# Shaping a minibinder against a SnoaL-like protein

A tyrosine on a strand of the target, a bacterial SnoaL-like domain-containing protein, is the landmark of this site. It hydrogen-bonds to the backbone of an 83-residue minibinder and meets side chains from two of its helices. All structures and outcomes here come from computation, not measurement.

Target sequence: MTNASEAVDDASQLRSLIEAWAEAVRAKDIDAVMRHYAPDVVVFDVMPPLFVKGAEAYRRNWQGWFDALDGQADFHFVELHLEVSGDLAYCFSVNRLRARYRDGAKHDAQTRATVCFRKIDGRWLVVHEHASVPMPVPETACS

Starting binder: GEQPLTEELLDRIYRVVESYPKITEQAAGILRGYALRQLGAMGVPVERALRIAGELLEPFETARTPEERDRKAQAAIRRILAE

Backbone model:
């Protein structure tokens, strides 16, 4: 991690940013979750609508979910791959998120994510995020 | 600020839940999260949002037929709106 100093520095910065984001999710710290989103980020979230435009709208989605949780979330990357080229980067991952709602119901899901970053004024910011699960199929089709 | 809770919003949430051919434990968690985010974005207080989410998913857990499920869901929507 020390060979090409600028590229290694960028990759190290992005890995630190990504882990800080995961810690913010675990802690339900909305300001930390949103810290590195571009104001005009576009998100393709797991569920409708077709897209979410803007960090403020995405913040409200996260806040609504955090408010419903009992205690902290358990979030981690099952797998994560990062590529950096100049002032553009992307990662893709499989994420596991476990949490308990205040009424006792559980959330335990794996999702896939692709996150696109751009270096803007010396800072790496998320400009696009895409999260998905595979389309569910009828049980008889899956056997 | 808080926005009015409407039949159109509740029906939209129900249609998303209905679109799943099978409600697994993972799907139920994701769908509950979706409902909570939609209701929270409208300013619905969290305790009410949790109850609404549970009521919208309950027909998928308890109904024996699609017709019973739809009746239960519509009854739940009517109860929620009457509050």
């Amino acid at each position: 991690m020390t060979n090409a100093s600028e590229a290694v520095d960028d990759a190290s910065q992005l890995r630190s940013l990504i882990e800080a984001w995961a810690e913010a999710v675990r802690a339900k710290d909305i300001d930390a979750v949103m810290r590195h989103y571009a104001p005009d980020v576009v998100v393709f979230d797991v569920m409708p609508p077709l897209f979410v435009k803007g960090a403020e709208a995405y913040r409200r989605n996260w806040q609504g979910w955090f408010d419903a949780l009992d205690g902290q979330a358990d979030f981690h990357f099952v797998e994560l791959h990062l590529e950096v080229s100049g002032d553009l980067a992307y990662c893709f991952s499989v994420n596991r998120l476990r949490a308990r709602y205040r009424d006792g119901a559980k959330h335990d899901a794996q999702t896939r994510a692709t996150v696109c970053f751009r270096k803007i004024d010396g800072r790496w910011l998320v400009v696009h995020e895409h999260a998905s699960v595979p389309m569910p199929v009828p049980e008889t089709a899956c056997s | 600020g808080e926005q009015p809770l409407t039949e159109e919003l509740l029906d939209r949430i129900y249609r998303v839940v209905e679109s799943y051919p099978k409600i697994t434990e993972q799907a139920a968690g994701i769908l509950r999260g979706y409902a909570l985010r939609q209701l929270g974005a409208m300013g619905v207080p969290v305790e009410r949002a949790l109850r609404i989410a549970g009521e919208l998913l309950e027909p998928f857990e308890t109904a024996r037929t699609p017709e019973e499920r739809d009746r239960k869901a519509q009854a739940a929507i009517r109860r929620i709106l009457a509050e």

Each mutant is compared with the parent, the best design so far. Substitutions are always in the binder.

## Q26K

Binder Q26, on helix 2, rests against target A109 and hydrogen-bonds to the backbone of Q110. With lysine here, the mutant is predicted to bind worse. It cannot be placed reliably on the target, perhaps because a charged amine substitutes poorly for the neutral amide.

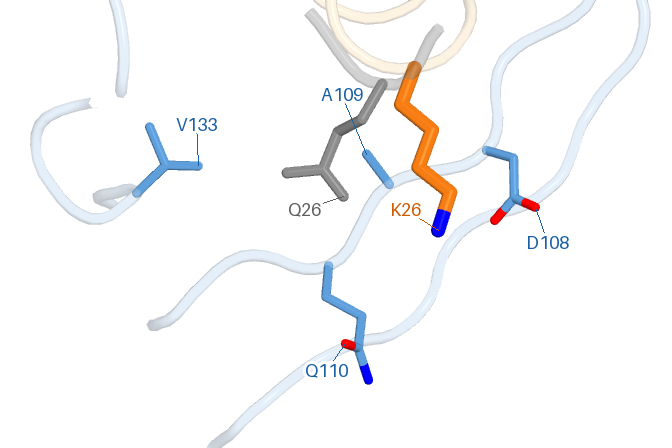
Q26K beside target D108, A109, Q110 and V133, with the old side chain gray, the new one orange and target residues blue. These views use one predicted model apiece and draw its polar contacts as dashes; some don't hold up in repeat predictions, and the text doesn't count them.

## Q26H

Histidine replaces the same glutamine facing target A109 and Q110. This mutant ranks far lower, and its placement is also uncertain. Together, the two results suggest that glutamine's reach and hydrogen-bonding geometry suit this strand.

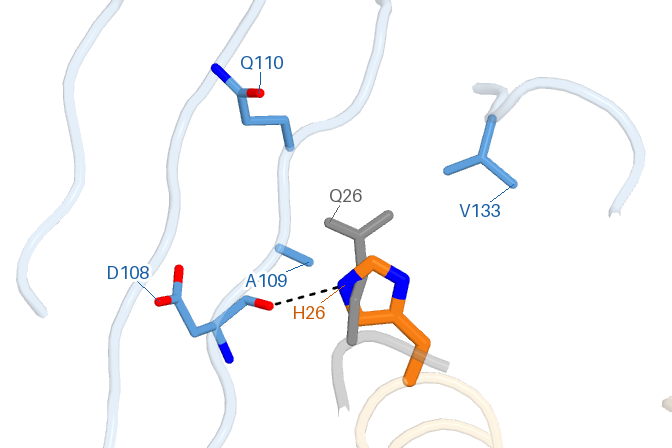
Q26H beside target D108, A109, Q110 and V133.

## L36P

On helix 2, L36 touches target A68 and Y101. With proline in its place, the modelled interface deteriorates. Proline keeps only A68, while binder G29 loses its hydrogen bond to Y101 and binder I30 leaves A109. New contacts with target Y58 and R60 do not compensate. Proline lacks a backbone NH and probably distorts the helix.

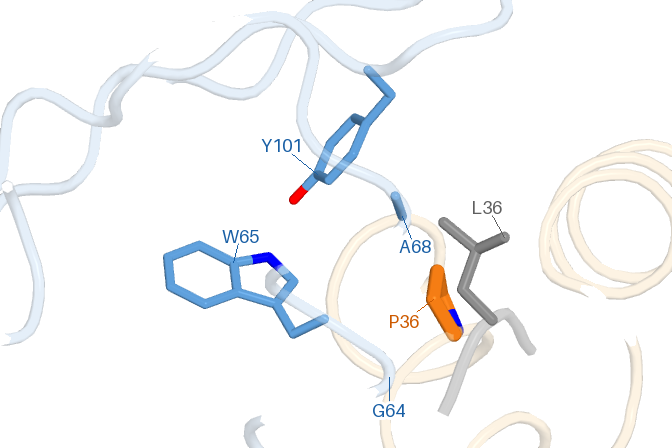
L36P with target G64, W65, A68 and Y101.

## G33W/V46F

Two small residues become aromatic: G33 on helix 2, whose backbone hydrogen-bonds to target Y101, and V46 on helix 3, which meets target D67 and A68. Predicted binding is far worse. No dependable complex emerges; crowding is plausible, but either substitution could be responsible.

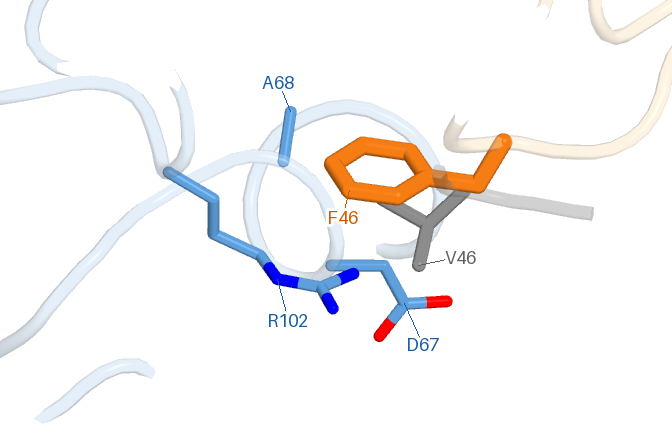
V46F with target D67, A68 and R102.

## R12E/E47D

R12, on helix 1, has no lasting target contact, while E47, on helix 3, forms a salt bridge with target R102. The double mutant ranks higher and becomes the parent. D47 keeps the bridge with a shorter side chain, E12 remains off the interface, and binder P21 loses contact with target P136. These contacts do not explain the gain, and neither substitution can be credited alone.

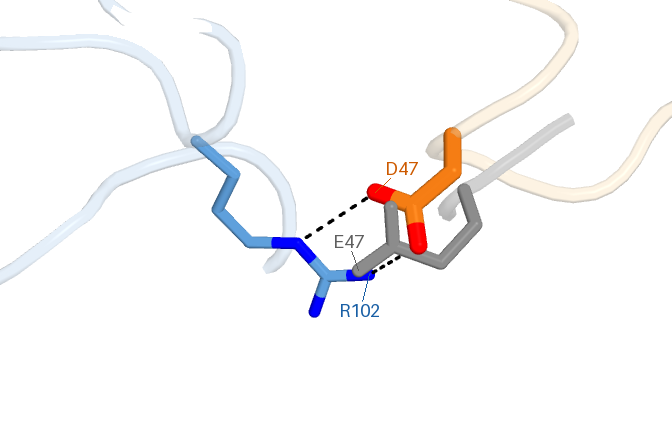
E47D with target R102.

## I30K/L50S

I30, on helix 2, lies against target M47 and A109, and L50, on helix 3, against target Y101, R102 and D103. Changing them to lysine and serine gives a mutant that ranks far lower. Its position on the target is unresolved. Both substitutions put polar groups at packing positions, a likely cost, though their effects cannot be separated.

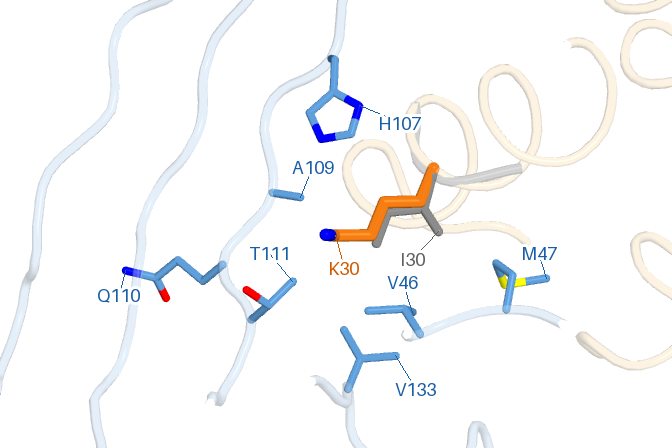
I30K overlaid on the parent's bound position, with target residues including M47, H107 and A109.

## V17M

V17, on helix 1, makes no consistent contact with the target. With methionine here, the modelled interface improves greatly, and the substitution is carried forward. M17 has no steady target partner either, but binder P21 regains target P136, and binder R37 gains a hydrogen bond to the backbone of target P48. The longer, flexible side chain may act indirectly by adjusting the binder's own packing.

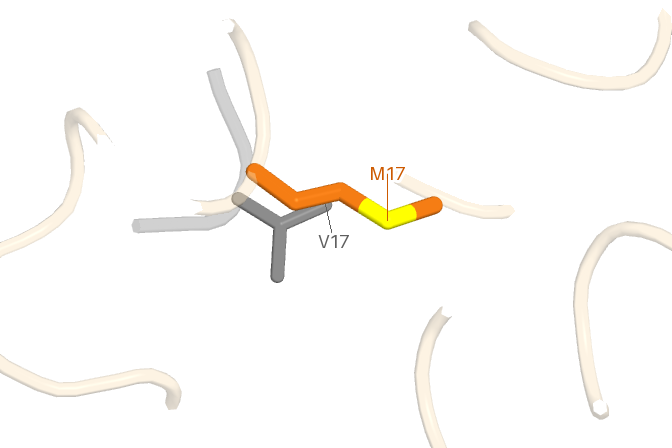
V17M, with no target residue near enough to draw.

## L36V

The leucine touching target A68 and Y101 is now shortened to valine. This mutant is predicted to bind better and becomes the parent. V36 only grazes target G64 and A68. Binder R37 trades its salt bridge to target D45 and its hydrogen bond to P48 for packing against G64 and W65, and binder V46 gains target R102. A smaller residue may let its neighbours settle without the backbone strain expected of proline.

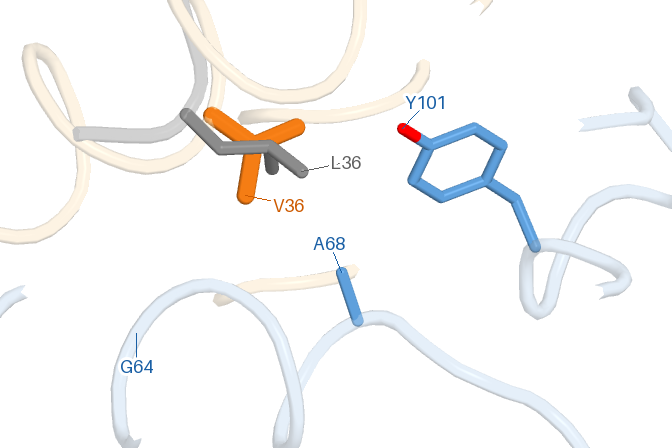
L36V with target G64, A68 and Y101.

## R37F/D47E

R37, lying along target N61, G64 and W65 from helix 2, becomes phenylalanine, while D47, paired with target R102, returns to glutamate. The modelled interface deteriorates sharply. F37 retains only N61, and E47 has no lasting partner. Both losses may contribute, although glutamate does form the salt bridge in the starting design.

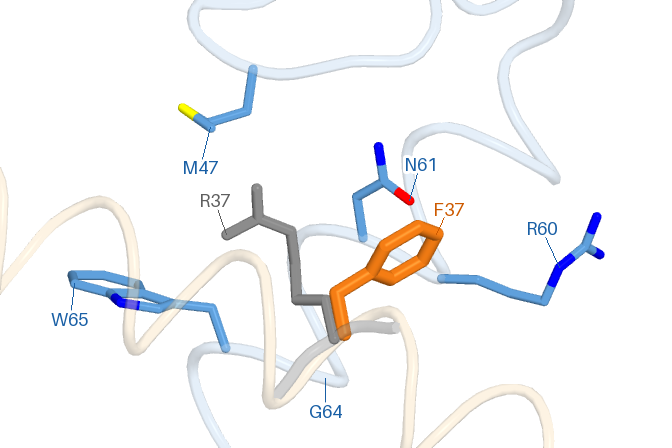
R37F with target residues including N61, G64 and W65.

## L50K

In this parent, L50 sits among target A68, Y101, R102 and D103. The lysine mutant is predicted to bind far worse, and no reliable arrangement is found. Partly burying a positive charge beside R102 is probably costly, consistent with a preference for nonpolar packing here.

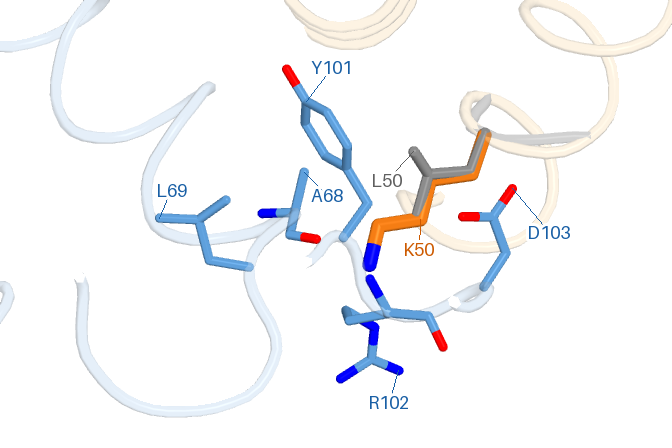
L50K overlaid on the parent's bound position, with target A68, L69, Y101, R102 and D103.

## G33F

G33 meets target Y101 through a backbone hydrogen bond. Given a phenylalanine here, the design ranks far lower. The bond survives and the ring reaches target W65, but binder R37 leaves G64 and W65 and returns to target D45 and P48. The ring appears to compete with the arginine for space, so an added contact need not be a gain.

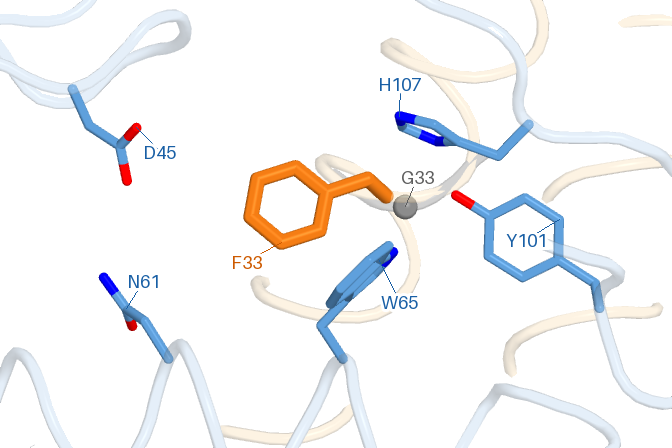
G33F with target residues including D45, W65 and Y101.

## L50F

Phenylalanine replaces the leucine nestled against target A68, Y101, R102 and D103. Predicted binding is much worse. F50 touches the same residues, and binder P21 loses target P136, which hardly explains so large a drop. Leucine's size and shape may matter as well as its hydrophobicity.

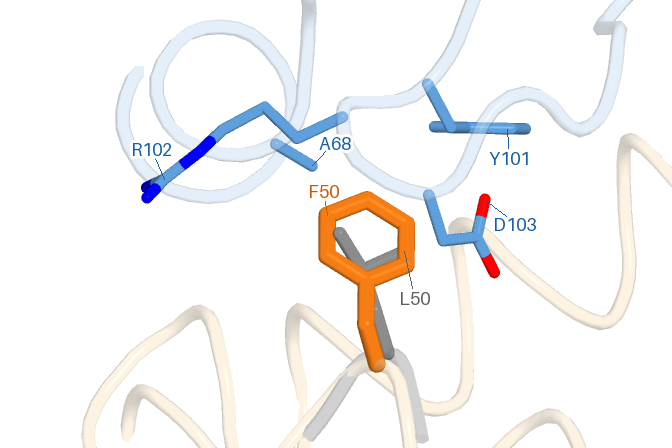
L50F with target A68, Y101, R102 and D103.

## R37A

Alanine trims away the long side chain that R37 lays against target N61, G64 and W65. The mutant ranks lower. A37 makes no sustained contact, although binder V46 picks up target D67. A methyl group is presumably too short to reach this target helix.

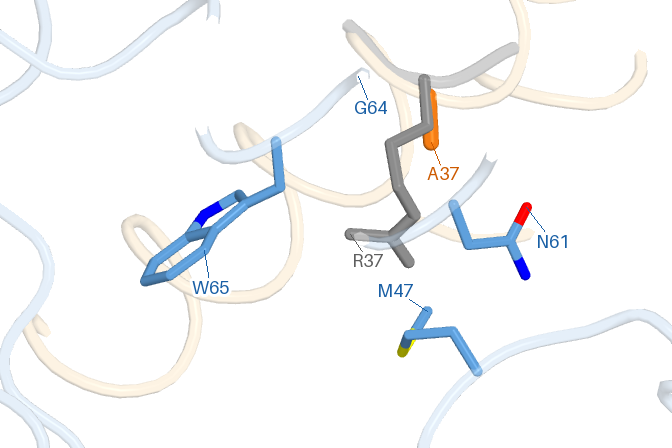
R37A with target M47, N61, G64 and W65.

## G33L/R37M

Leucine replaces the glycine bonded to target Y101, and methionine the arginine against target N61, G64 and W65. The modelled interface deteriorates greatly. L33 keeps the backbone bond and adds target W65 and H107, while M37 holds only N61. The pattern resembles G33F, suggesting crowding again, but the loss of arginine may also contribute.

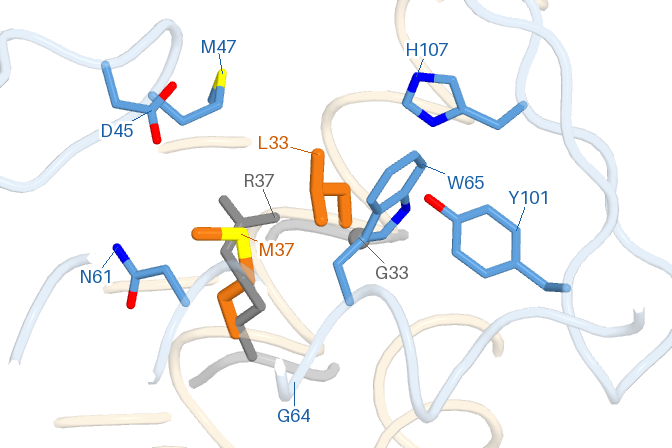
G33L/R37M with target residues including N61, W65, Y101 and H107.

## P21Y

P21, in the loop between helices 1 and 2, rests against target P136 and P138. With tyrosine here, the binder is predicted to bind far worse. Y21 finds no stable partner, and neighbouring K22 loses its salt bridge to target E139. Proline's compact, rigid ring probably holds the loop in a shape that serves both positions.

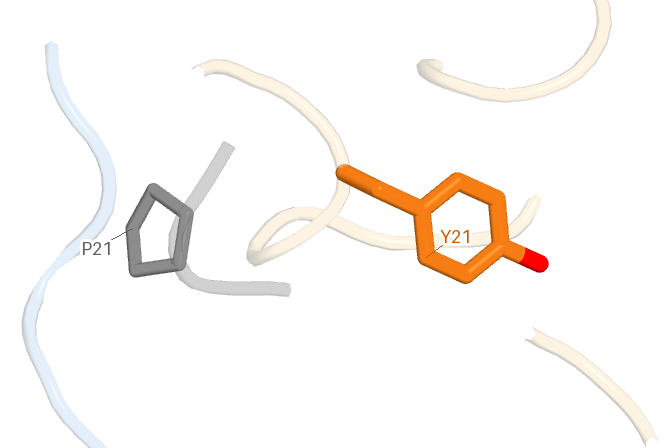
P21Y with the parent overlaid on the mutant's position and no target residue near enough to draw.

## G33L/V46Y

Leucine again replaces G33 beside target Y101, now with tyrosine replacing V46, which touches target A68 and R102. This pair ranks far lower and yields no trustworthy complex. Excess bulk would fit the other results at position 33, while the tyrosine's own effect remains unknown.

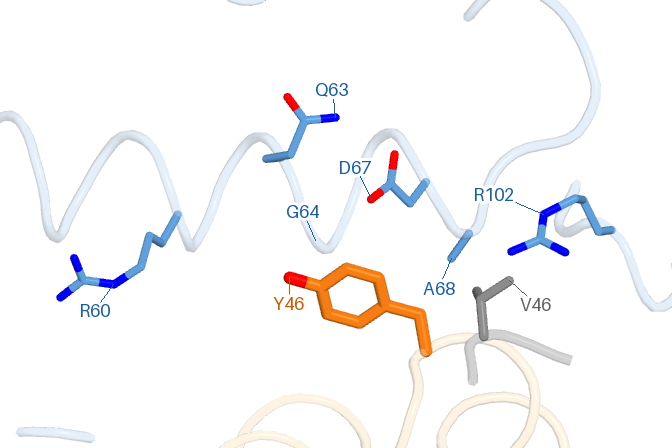
V46Y with target residues including D67, A68 and R102.

## R12E/V17M/L36V/E47D

The best design overall carries these four substitutions. It ranks far higher than the start, and its interface is predicted with confidence.

Final binder: GEQPLTEELLDEIYRVMESYPKITEQAAGILRGYAVRQLGAMGVPVDRALRIAGELLEPFETARTPEERDRKAQAAIRRILAE

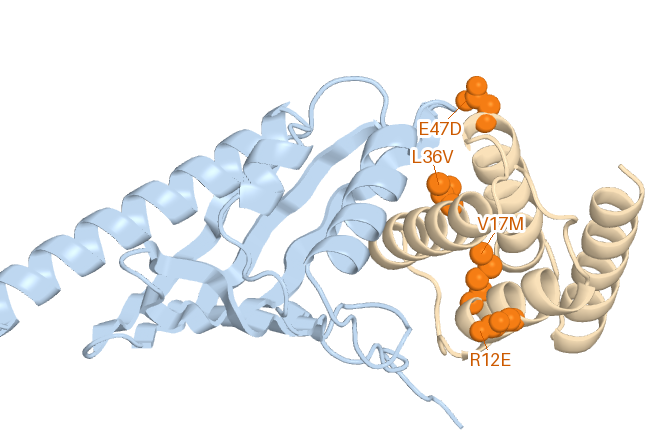
The final complex, with the target pale blue, the binder pale orange and side chains that differ from the start as orange spheres.

## What the predictions favor

Binder helix 2 carries the core of the modelled interface, with the backbones of G29 and G33 bonded to target Y101. The predictions favor glutamine at 26 for the backbone of target Q110, glycine at 33, and arginine at 37 along target N61, G64 and W65. Valine is preferred at 36, while binder I30 and Y34 provide hydrophobic packing against target M47.

On helix 3, they favor leucine at 50 beside target Y101, with V46 and an acidic residue at 47 meeting target R102. In the binder's loop, P21 fits target P136 and P138, and K22 pairs with target E139. Methionine at 17 is favored despite lacking steady target contact.

The predictions argue against lysine or histidine at 26, bulk at 33, proline at 36, truncation at 37, tyrosine at 21, and lysine or phenylalanine at 50. Lysine at 30 and aromatics at 46 are also suspect, though they appear only alongside other substitutions.